# Sequence changes in a nanobody modeled against a cupin

The target is a cupin from the Terrabacteria group.

Target sequence: MPVNKREDRPLTQMMVGVQRRTMLWGNSMLLAEIHIEPGGEVPLHDHPYEQIGYCIEGTFDFDIGEETHHIEAGGSWVVPSNVPHRAVATSKCFLVEVWSPARDDYKN

Starting nanobody, numbered sequentially along the chain: QVQLVESGGGLVQPGGSLRLSCAASGFTFSDALMNWYRQVPGQGLEWVTSIYPSGGTEYADSVKGRFTVSRDNPKSTVSLQMNSLKPEDTGVYYCMAVIVRRRTPAHWGQGTQVTVSS

This is the structural model for those sequences.
Amino acid sequence: MPVNKREDRPLTQMMVGVQRRTMLWGNSMLLAEIHIEPGGEVPLHDHPYEQIGYCIEGTFDFDIGEETHHIEAGGSWVVPSNVPHRAVATSKCFLVEVWSPARDDYKN
Amino acid sequence: QVQLVESGGGLVQPGGSLRLSCAASGFTFSDALMNWYRQVPGQGLEWVTSIYPSGGTEYADSVKGRFTVSRDNPKSTVSLQMNSLKPEDTGVYYCMAVIVRRRTPAHWGQGTQVTVSS
Repeated sequence: MPVNKREDRPLTQMMVGVQRRTMLWGNSMLLAEIHIEPGGEVPLHDHPYEQIGYCIEGTFDFDIGEETHHIEAGGSWVVPSNVPHRAVATSKCFLVEVWSPARDDYKN
Repeated sequence: QVQLVESGGGLVQPGGSLRLSCAASGFTFSDALMNWYRQVPGQGLEWVTSIYPSGGTEYADSVKGRFTVSRDNPKSTVSLQMNSLKPEDTGVYYCMAVIVRRRTPAHWGQGTQVTVSS
């Protein structure tokens, strides 16, 4: 599927206050929307995927490795493979993220 | 010691109203993002509404126009006025605080039951 619309893709609850909409994937990359309600948290975790994101709307505190960053709309980040990271929304957030390789657990 | 204590829950008929209150202590209340979440039977916790330190508010689409959140910083309280209640609003309502300063965990109250039933 080379092209998708938001309304044709399901919104999946990931955890309390955090939802994902997987938009599409290719052989090497997967792209998704991440929506975080105010106060919602993606707890500290790691994975073998490299992850790049862009903040469309809102603000959040983002721990990457040993550093804490405050991200706002227009901000971007890279999380290298296996680096621990954590996000806490300080306002309602809309993010776009890509994982490489294309993570199979998000293919729906 | 951070504490959040919800009150004002109860049984109400469809179309009725309730006012929830959350009393906060143990932190600088005026710096906190204050949130209401609810546990609906058979579903996970869902976000209901938030009120920012600035006083700005946001609402889930399902409650917009029916619910109003407010805060009283001198009294360290947040309130939720719930009007035009529906059976779908039944659940345990939790007050939650995020201190907008980094690395502090979210603080949750113990919840108050709201039941909307004929």

All structures here are computed models, and the binding outcomes drawn from them are predictions, not measurements.

## 1. N35Q + R102E

This mutant underperforms the starting design by a wide margin in silico, with no reliable binding pose. Originally, CDR1 Asn35 grazes target Pro38 and Gly39, and CDR3 Arg102 lies near target Asp61. The longer glutamine may crowd its site, or the glutamate may repel Asp61. The starting sequence remains the working design.

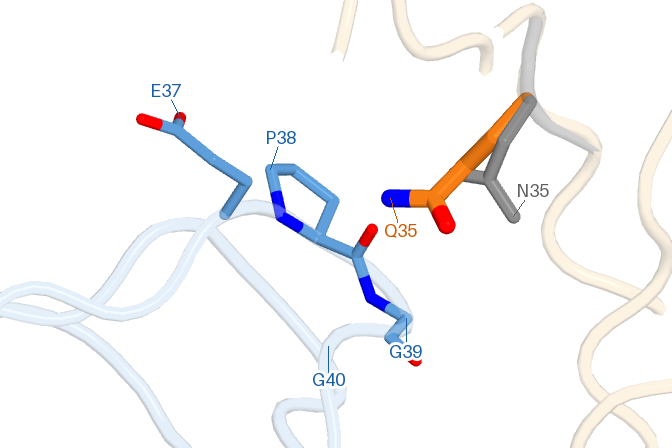
N35Q overlaid on the earlier pose beside target Glu37, Pro38, Gly39 and Gly40, with the old side chain gray, the new one orange and target residues blue. Dashes in these pictures mark polar contacts in a single prediction; some don't hold up in repeat predictions, and the text doesn't count them.

## 2. E58T + T104N

The pair brings a large predicted loss and cannot be placed confidently on the target. In the working design, CDR2 Glu58 rests against target Lys92, while CDR3 Thr104 brushes target Arg86. Threonine removes a negative charge beside the lysine, a plausible cost, although the asparagine could also be responsible. Neither change is kept.

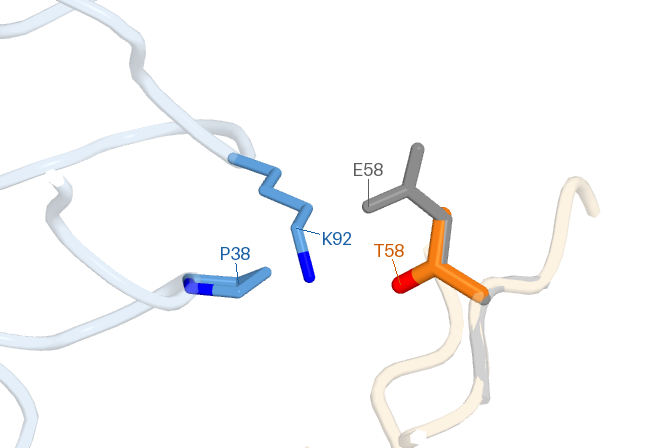
E58T superimposed on the earlier pose, with target Pro38 and Lys92.

## 3. N35W

Predicted binding is far weaker, and the mutant is set aside without a dependable pose. Asn35 makes only marginal contact with target Pro38 and Gly39, but that need not mean there is spare room. The bulky indole probably cannot fit against this turn in the target chain.

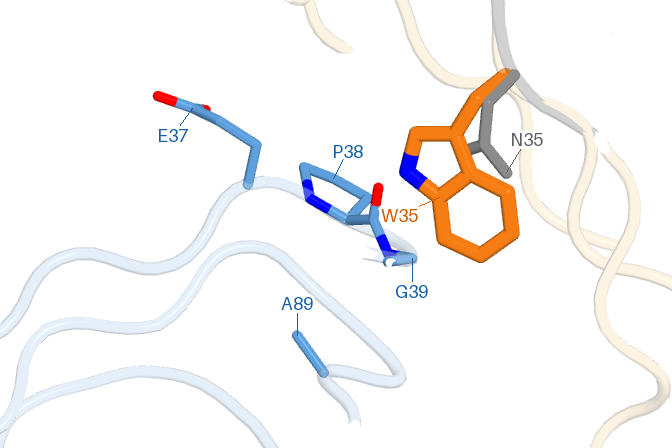
N35W overlaid on the earlier pose, with target Glu37, Pro38, Gly39 and Ala89.

## 4. Y52I

This change is predicted to diminish binding sharply and is discarded. CDR2 Tyr52 lies against Ser91 in a target loop, whereas the mutant has no well-defined pose. Branched isoleucine probably cannot replace the flat ring and polar tip of tyrosine.

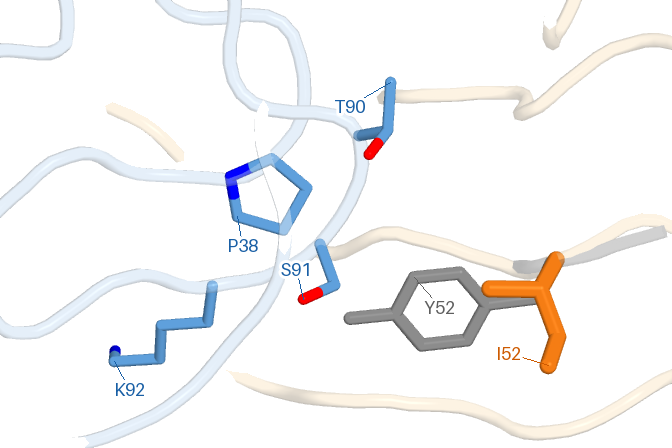
Y52I superimposed on the earlier pose, with target Pro38, Thr90, Ser91 and Lys92.

## 5. R103E

The charge reversal is predicted to be very harmful, leaving the pose uncertain, and Arg103 stays. This CDR3 arginine forms a salt bridge with target Asp63 and a hydrogen bond to target Thr68. Glutamate would likely be repelled here, since the target's Glu66 and Glu67 are also nearby.

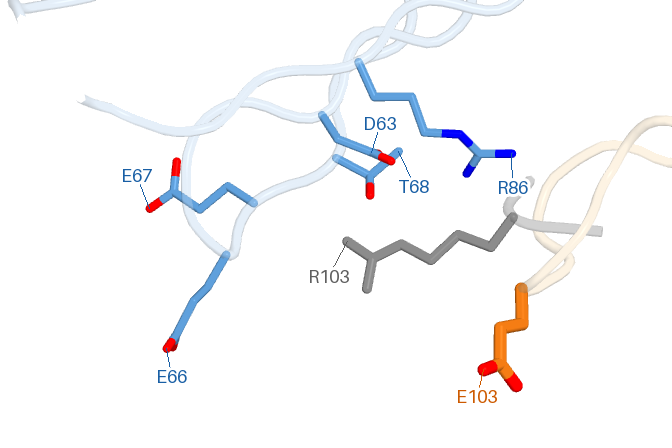
R103E with target Asp63, Glu66, Glu67, Thr68 and Arg86.

## 6. V98F

The mutant shows a large predicted loss and is dropped. CDR3 Val98 nestles against target Gly39 and Val88, but with phenylalanine no convincing complex emerges. Both side chains are hydrophobic, so the ring's greater size is the likely problem.

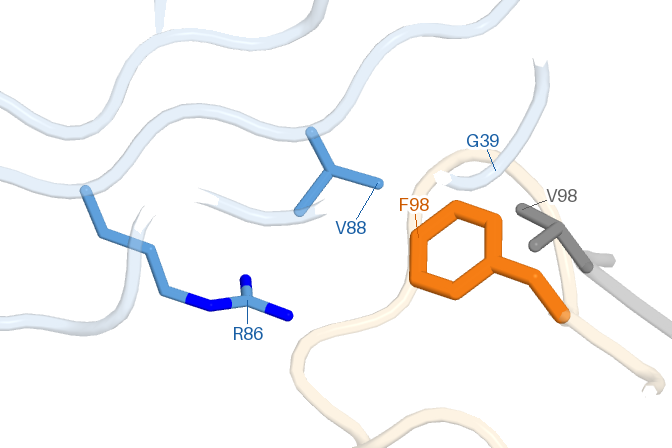
V98F with target Gly39, Arg86 and Val88.

## 7. V100P + T104S

Together these CDR3 changes are predicted to boost binding, and the mutant becomes the working design. Val100 packs against target Thr90, whereas Pro100 only skims Thr90 and Asp61. Ser104 replaces threonine's glancing contact with a hydrogen bond from its own backbone to target Arg86. Proline may stiffen the loop in a useful shape, but the two contributions cannot be separated.

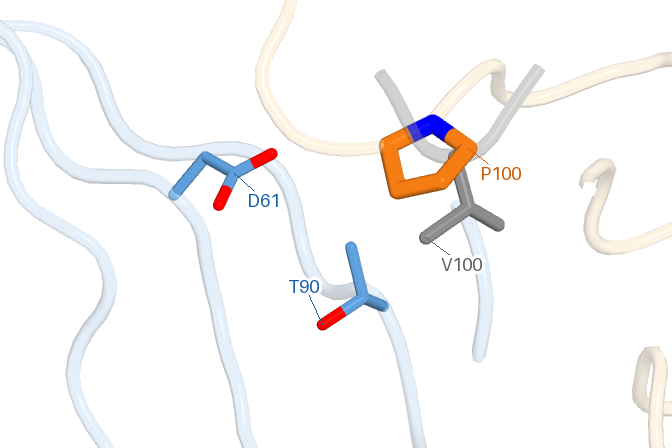
V100P with target Asp61 and Thr90.

## 8. N35T

Predicted binding is essentially unchanged, and Asn35 is retained. Threonine touches target Pro38 and Gly39 as lightly as asparagine does. Elsewhere, binder Ser50 gains a hydrogen bond to the Pro38 backbone, and binder Tyr52 and Pro105 settle against target Pro38 and Val88, respectively, without net benefit. Position 35 appears to tolerate a compact polar residue.

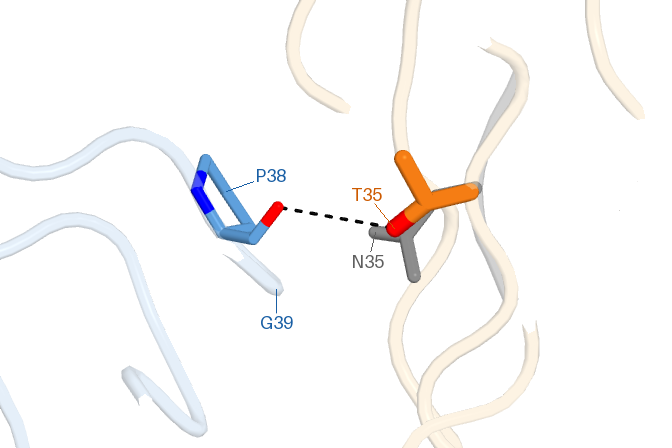
N35T with target Pro38 and Gly39.

## 9. L33Y + A106R

The mutant outperforms the working design in silico and replaces it. In CDR1, Tyr33 keeps leucine's packing against target Thr90 but not Pro38. In CDR3, Ala106 hardly reaches target Glu41, whereas Arg106 forms a salt bridge with it, packs against target Val88 and hydrogen-bonds to the Gly39 backbone.

Framework Tyr37 also gains a hydrogen bond to the target's Gly40 backbone, while binder Arg103 loses its bridge to Asp63. Broader coverage of the Glu41 strand may explain the gain, though neither change is isolated.

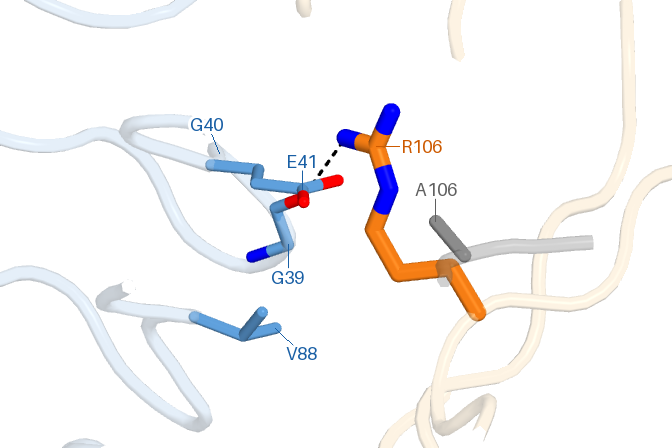
A106R with target Gly39, Gly40, Glu41 and Val88.

## 10. E58S + P100V

A steep predicted loss follows, with no trustworthy pose, so both changes are rejected. Binder Glu58 sits lightly against target Pro38 and Lys92, and Pro100 against target Asp61 and Thr90. Serine removes a charge that complements Lys92, while valine may loosen CDR3. Valine is compatible with the starting pose, however, so it is not clearly the cause.

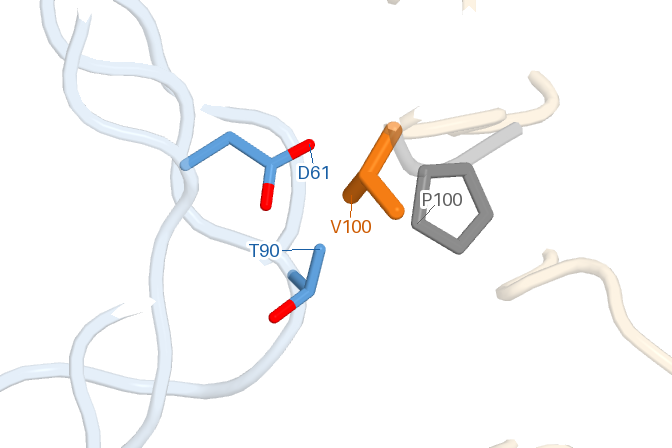
P100V overlaid on the earlier pose, with target Asp61 and Thr90.

## 11. P100D

Aspartate is predicted to diminish binding severely, and Pro100 stays. The mutant's pose is unresolved, but the change would put a negative charge near target Asp61 and remove proline's backbone constraint. Either effect could matter despite the proline's sparse contacts.

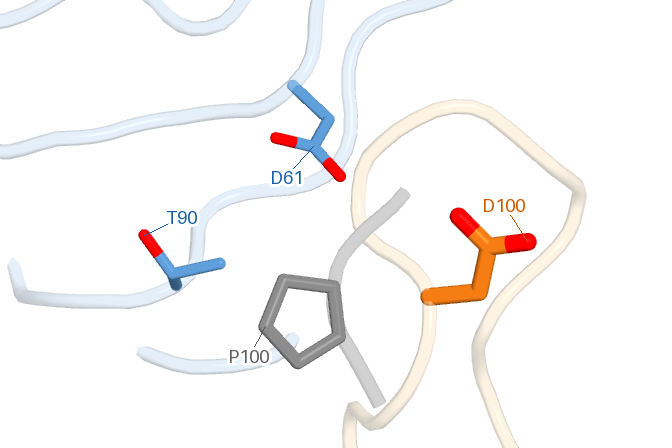
P100D superimposed on the earlier pose, with target Asp61 and Thr90.

## 12. Y52F + P100I

This mutant underperforms badly in silico, lacks a credible pose and is not pursued. Binder Tyr52 now packs against target Pro38 and Ser91 and hydrogen-bonds to the Lys92 backbone. Phenylalanine lacks the hydroxyl for that bond, while isoleucine removes the CDR3 proline near target Asp61 and Thr90. Either could account for the loss.

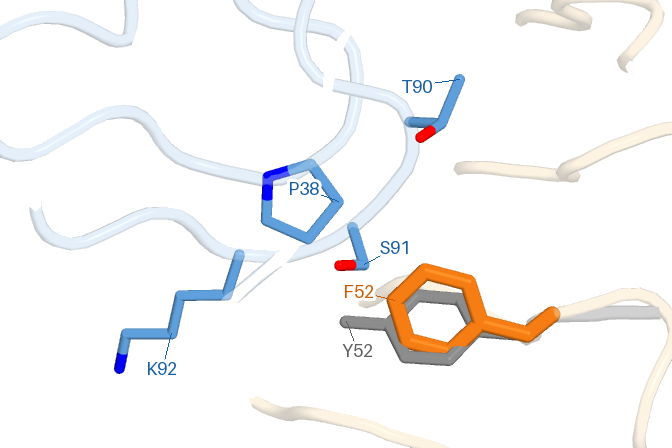
Y52F overlaid on the earlier pose, with target Pro38, Thr90, Ser91 and Lys92.

## 13. R106P

Proline is predicted to be helpful and enters the working design. It preserves packing against target Glu41 and Val88 but gives up arginine's salt bridge and its hydrogen bond to Gly39. Binder Tyr37 and Tyr52 also lose their bonds to target Gly40 and Lys92.

In exchange, binder Arg103 packs against target Glu66 and hydrogen-bonds to the backbone of Gly65 and Glu66. A more rigid CDR3 may position Arg103 well enough to outweigh the lost contacts.

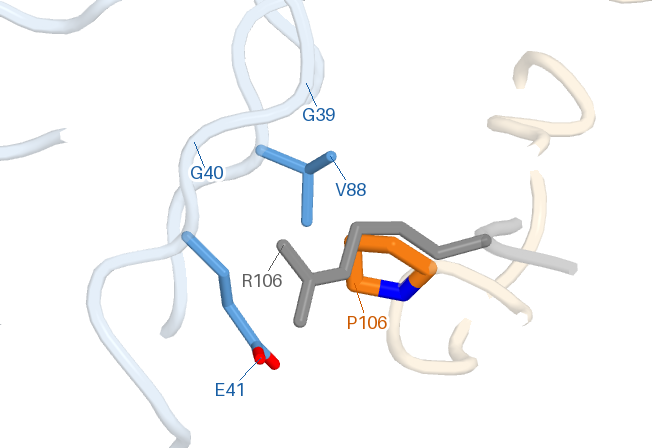
R106P with target Gly39, Gly40, Glu41 and Val88.

## 14. Y33A + I99L

Predicted binding is much weaker, and neither change is adopted. Ala33 scarcely reaches target Thr90, which the tyrosine packs against, while CDR3 Leu99 grazes target Asp61 just as isoleucine does. Binder Arg103 regains its Asp63 salt bridge but loses hydrogen bonds to target Glu66, Glu67 and Arg86. Lost packing at position 33 is a likely contributor, although leucine may also reshape CDR3.

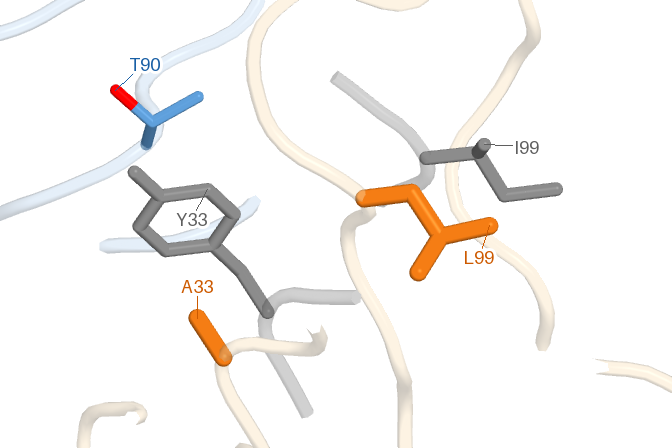
Y33A and I99L with target Thr90.

## 15. P105G

Glycine gives a predicted loss, so Pro105 remains. The proline only brushes target Glu41 and Arg86, and glycine actually adds a hydrogen bond from its backbone to Arg86. However, binder Arg103 trades its packing on target Glu66 and its bond to the Glu67 backbone for the Asp63 salt bridge. Added flexibility may weaken the loop's hold on this region.

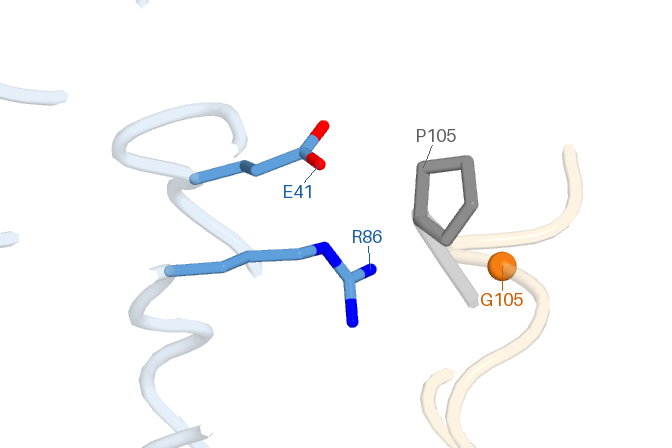
P105G with target Glu41 and Arg86.

## 16. R102S

This mutant yields a predicted gain and becomes the working design. Binder Arg102 has only a faint contact with target Asp61, and serine has no persistent contact at all. Neighboring Arg101 also stops packing against target His70. The contacts do not explain the improvement.

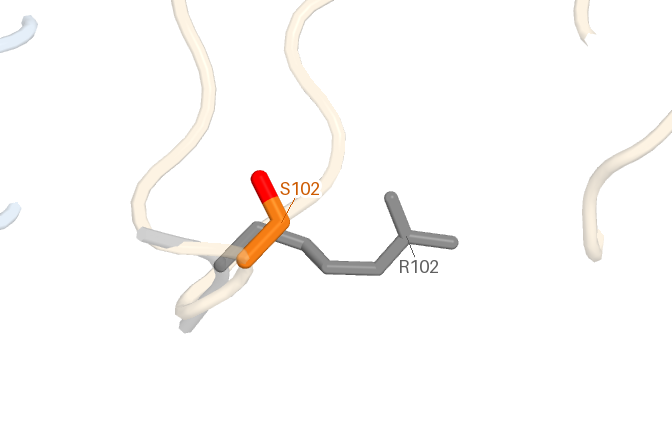
R102S, with no target residue close enough to be drawn.

## 17. Y52R

Arginine is predicted to be strongly harmful and is not carried forward. It makes only slight contact with target Ser91, where tyrosine packs firmly. Binder Asn35 gains packing against target Pro38 and Arg103 recovers the Asp63 bridge, but these do not compensate. The flexible chain probably substitutes poorly for the ring, and its charge may be unwelcome near target Lys92.

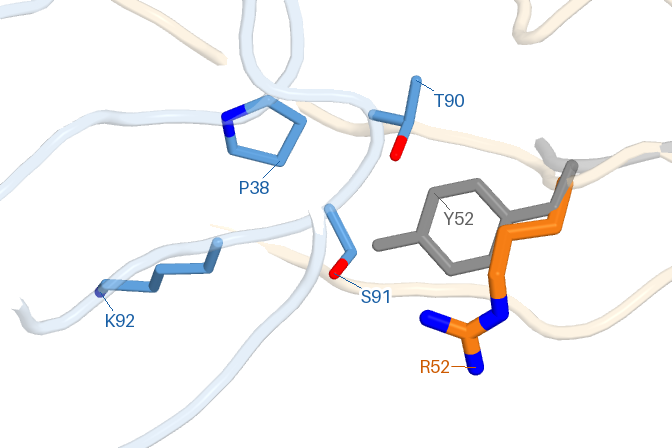
Y52R with target Pro38, Thr90, Ser91 and Lys92.

## 18. Y33L + R101G

The pair underperforms in silico, leaving the working design unchanged. Leu33 keeps tyrosine's contact with target Thr90 and adds Pro38. CDR3 Gly101 retains the hydrogen bond from its backbone to target Asp61 but loses arginine's packing and hydrogen bond at target Thr68. Binder Arg103 again bridges to Asp63 while losing contact with Gly65 and Glu66. A looser grip on this target segment may explain the loss, though the leucine could contribute.

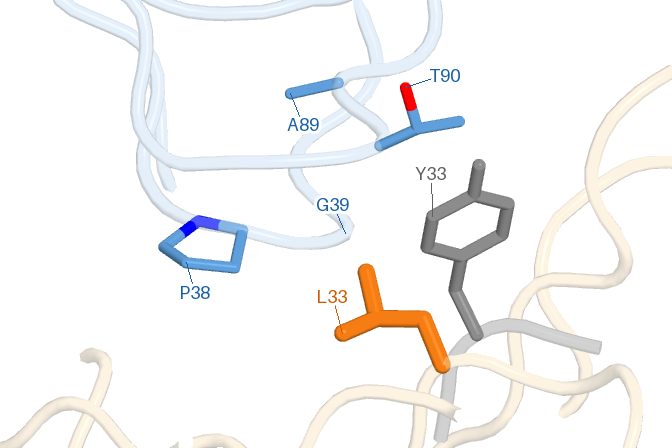
Y33L with target Pro38, Gly39, Ala89 and Thr90.

## Final design and target preferences

The best design is mutant 16, which differs from the start by L33Y + V100P + R102S + T104S + A106P. Its predicted binding is far stronger than that of the starting nanobody, and its interface is modeled with confidence.

Final sequence: QVQLVESGGGLVQPGGSLRLSCAASGFTFSDAYMNWYRQVPGQGLEWVTSIYPSGGTEYADSVKGRFTVSRDNPKSTVSLQMNSLKPEDTGVYYCMAVIPRSRSPPHWGQGTQVTVSS

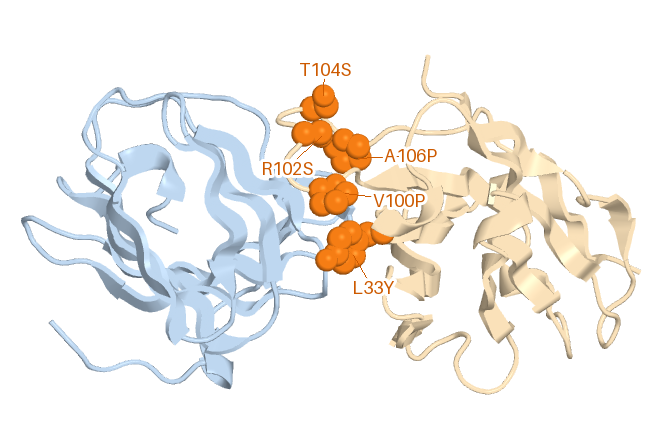
The final complex, with the target pale blue, the binder pale orange and side chains that differ from the start as orange spheres.

Around target Val16 and Glu37 to Gly39, the models consistently rely on binder Tyr37, Leu45, Trp47, Ser50 and Met96, none of which is varied here. Nearby, the predictions favor a compact polar residue at binder position 35, a small hydrophobic one at 98 against Val88, tyrosine at 52 against Ser91, and a substantial side chain at 33 against Thr90. Glu58 near target Lys92 seems worth keeping, although it is only changed in pairs.

Along the acidic target segment from Asp61 to Thr68, the predictions favor binder Arg103 and probably Arg101. Arg103's contacts with Gly65 to Glu67 track better outcomes than its Asp63 salt bridge does. The preferred CDR3 has prolines at 100, 105 and 106, the last packing against target Glu41 and Val88, and serines at 102 and 104.

The predictions disfavor bulky rings at 35 and 98, acidic residues at 100 and 103, replacing Tyr52, and glycine at 105. An added salt bridge or hydrogen bond does not by itself signal stronger predicted binding.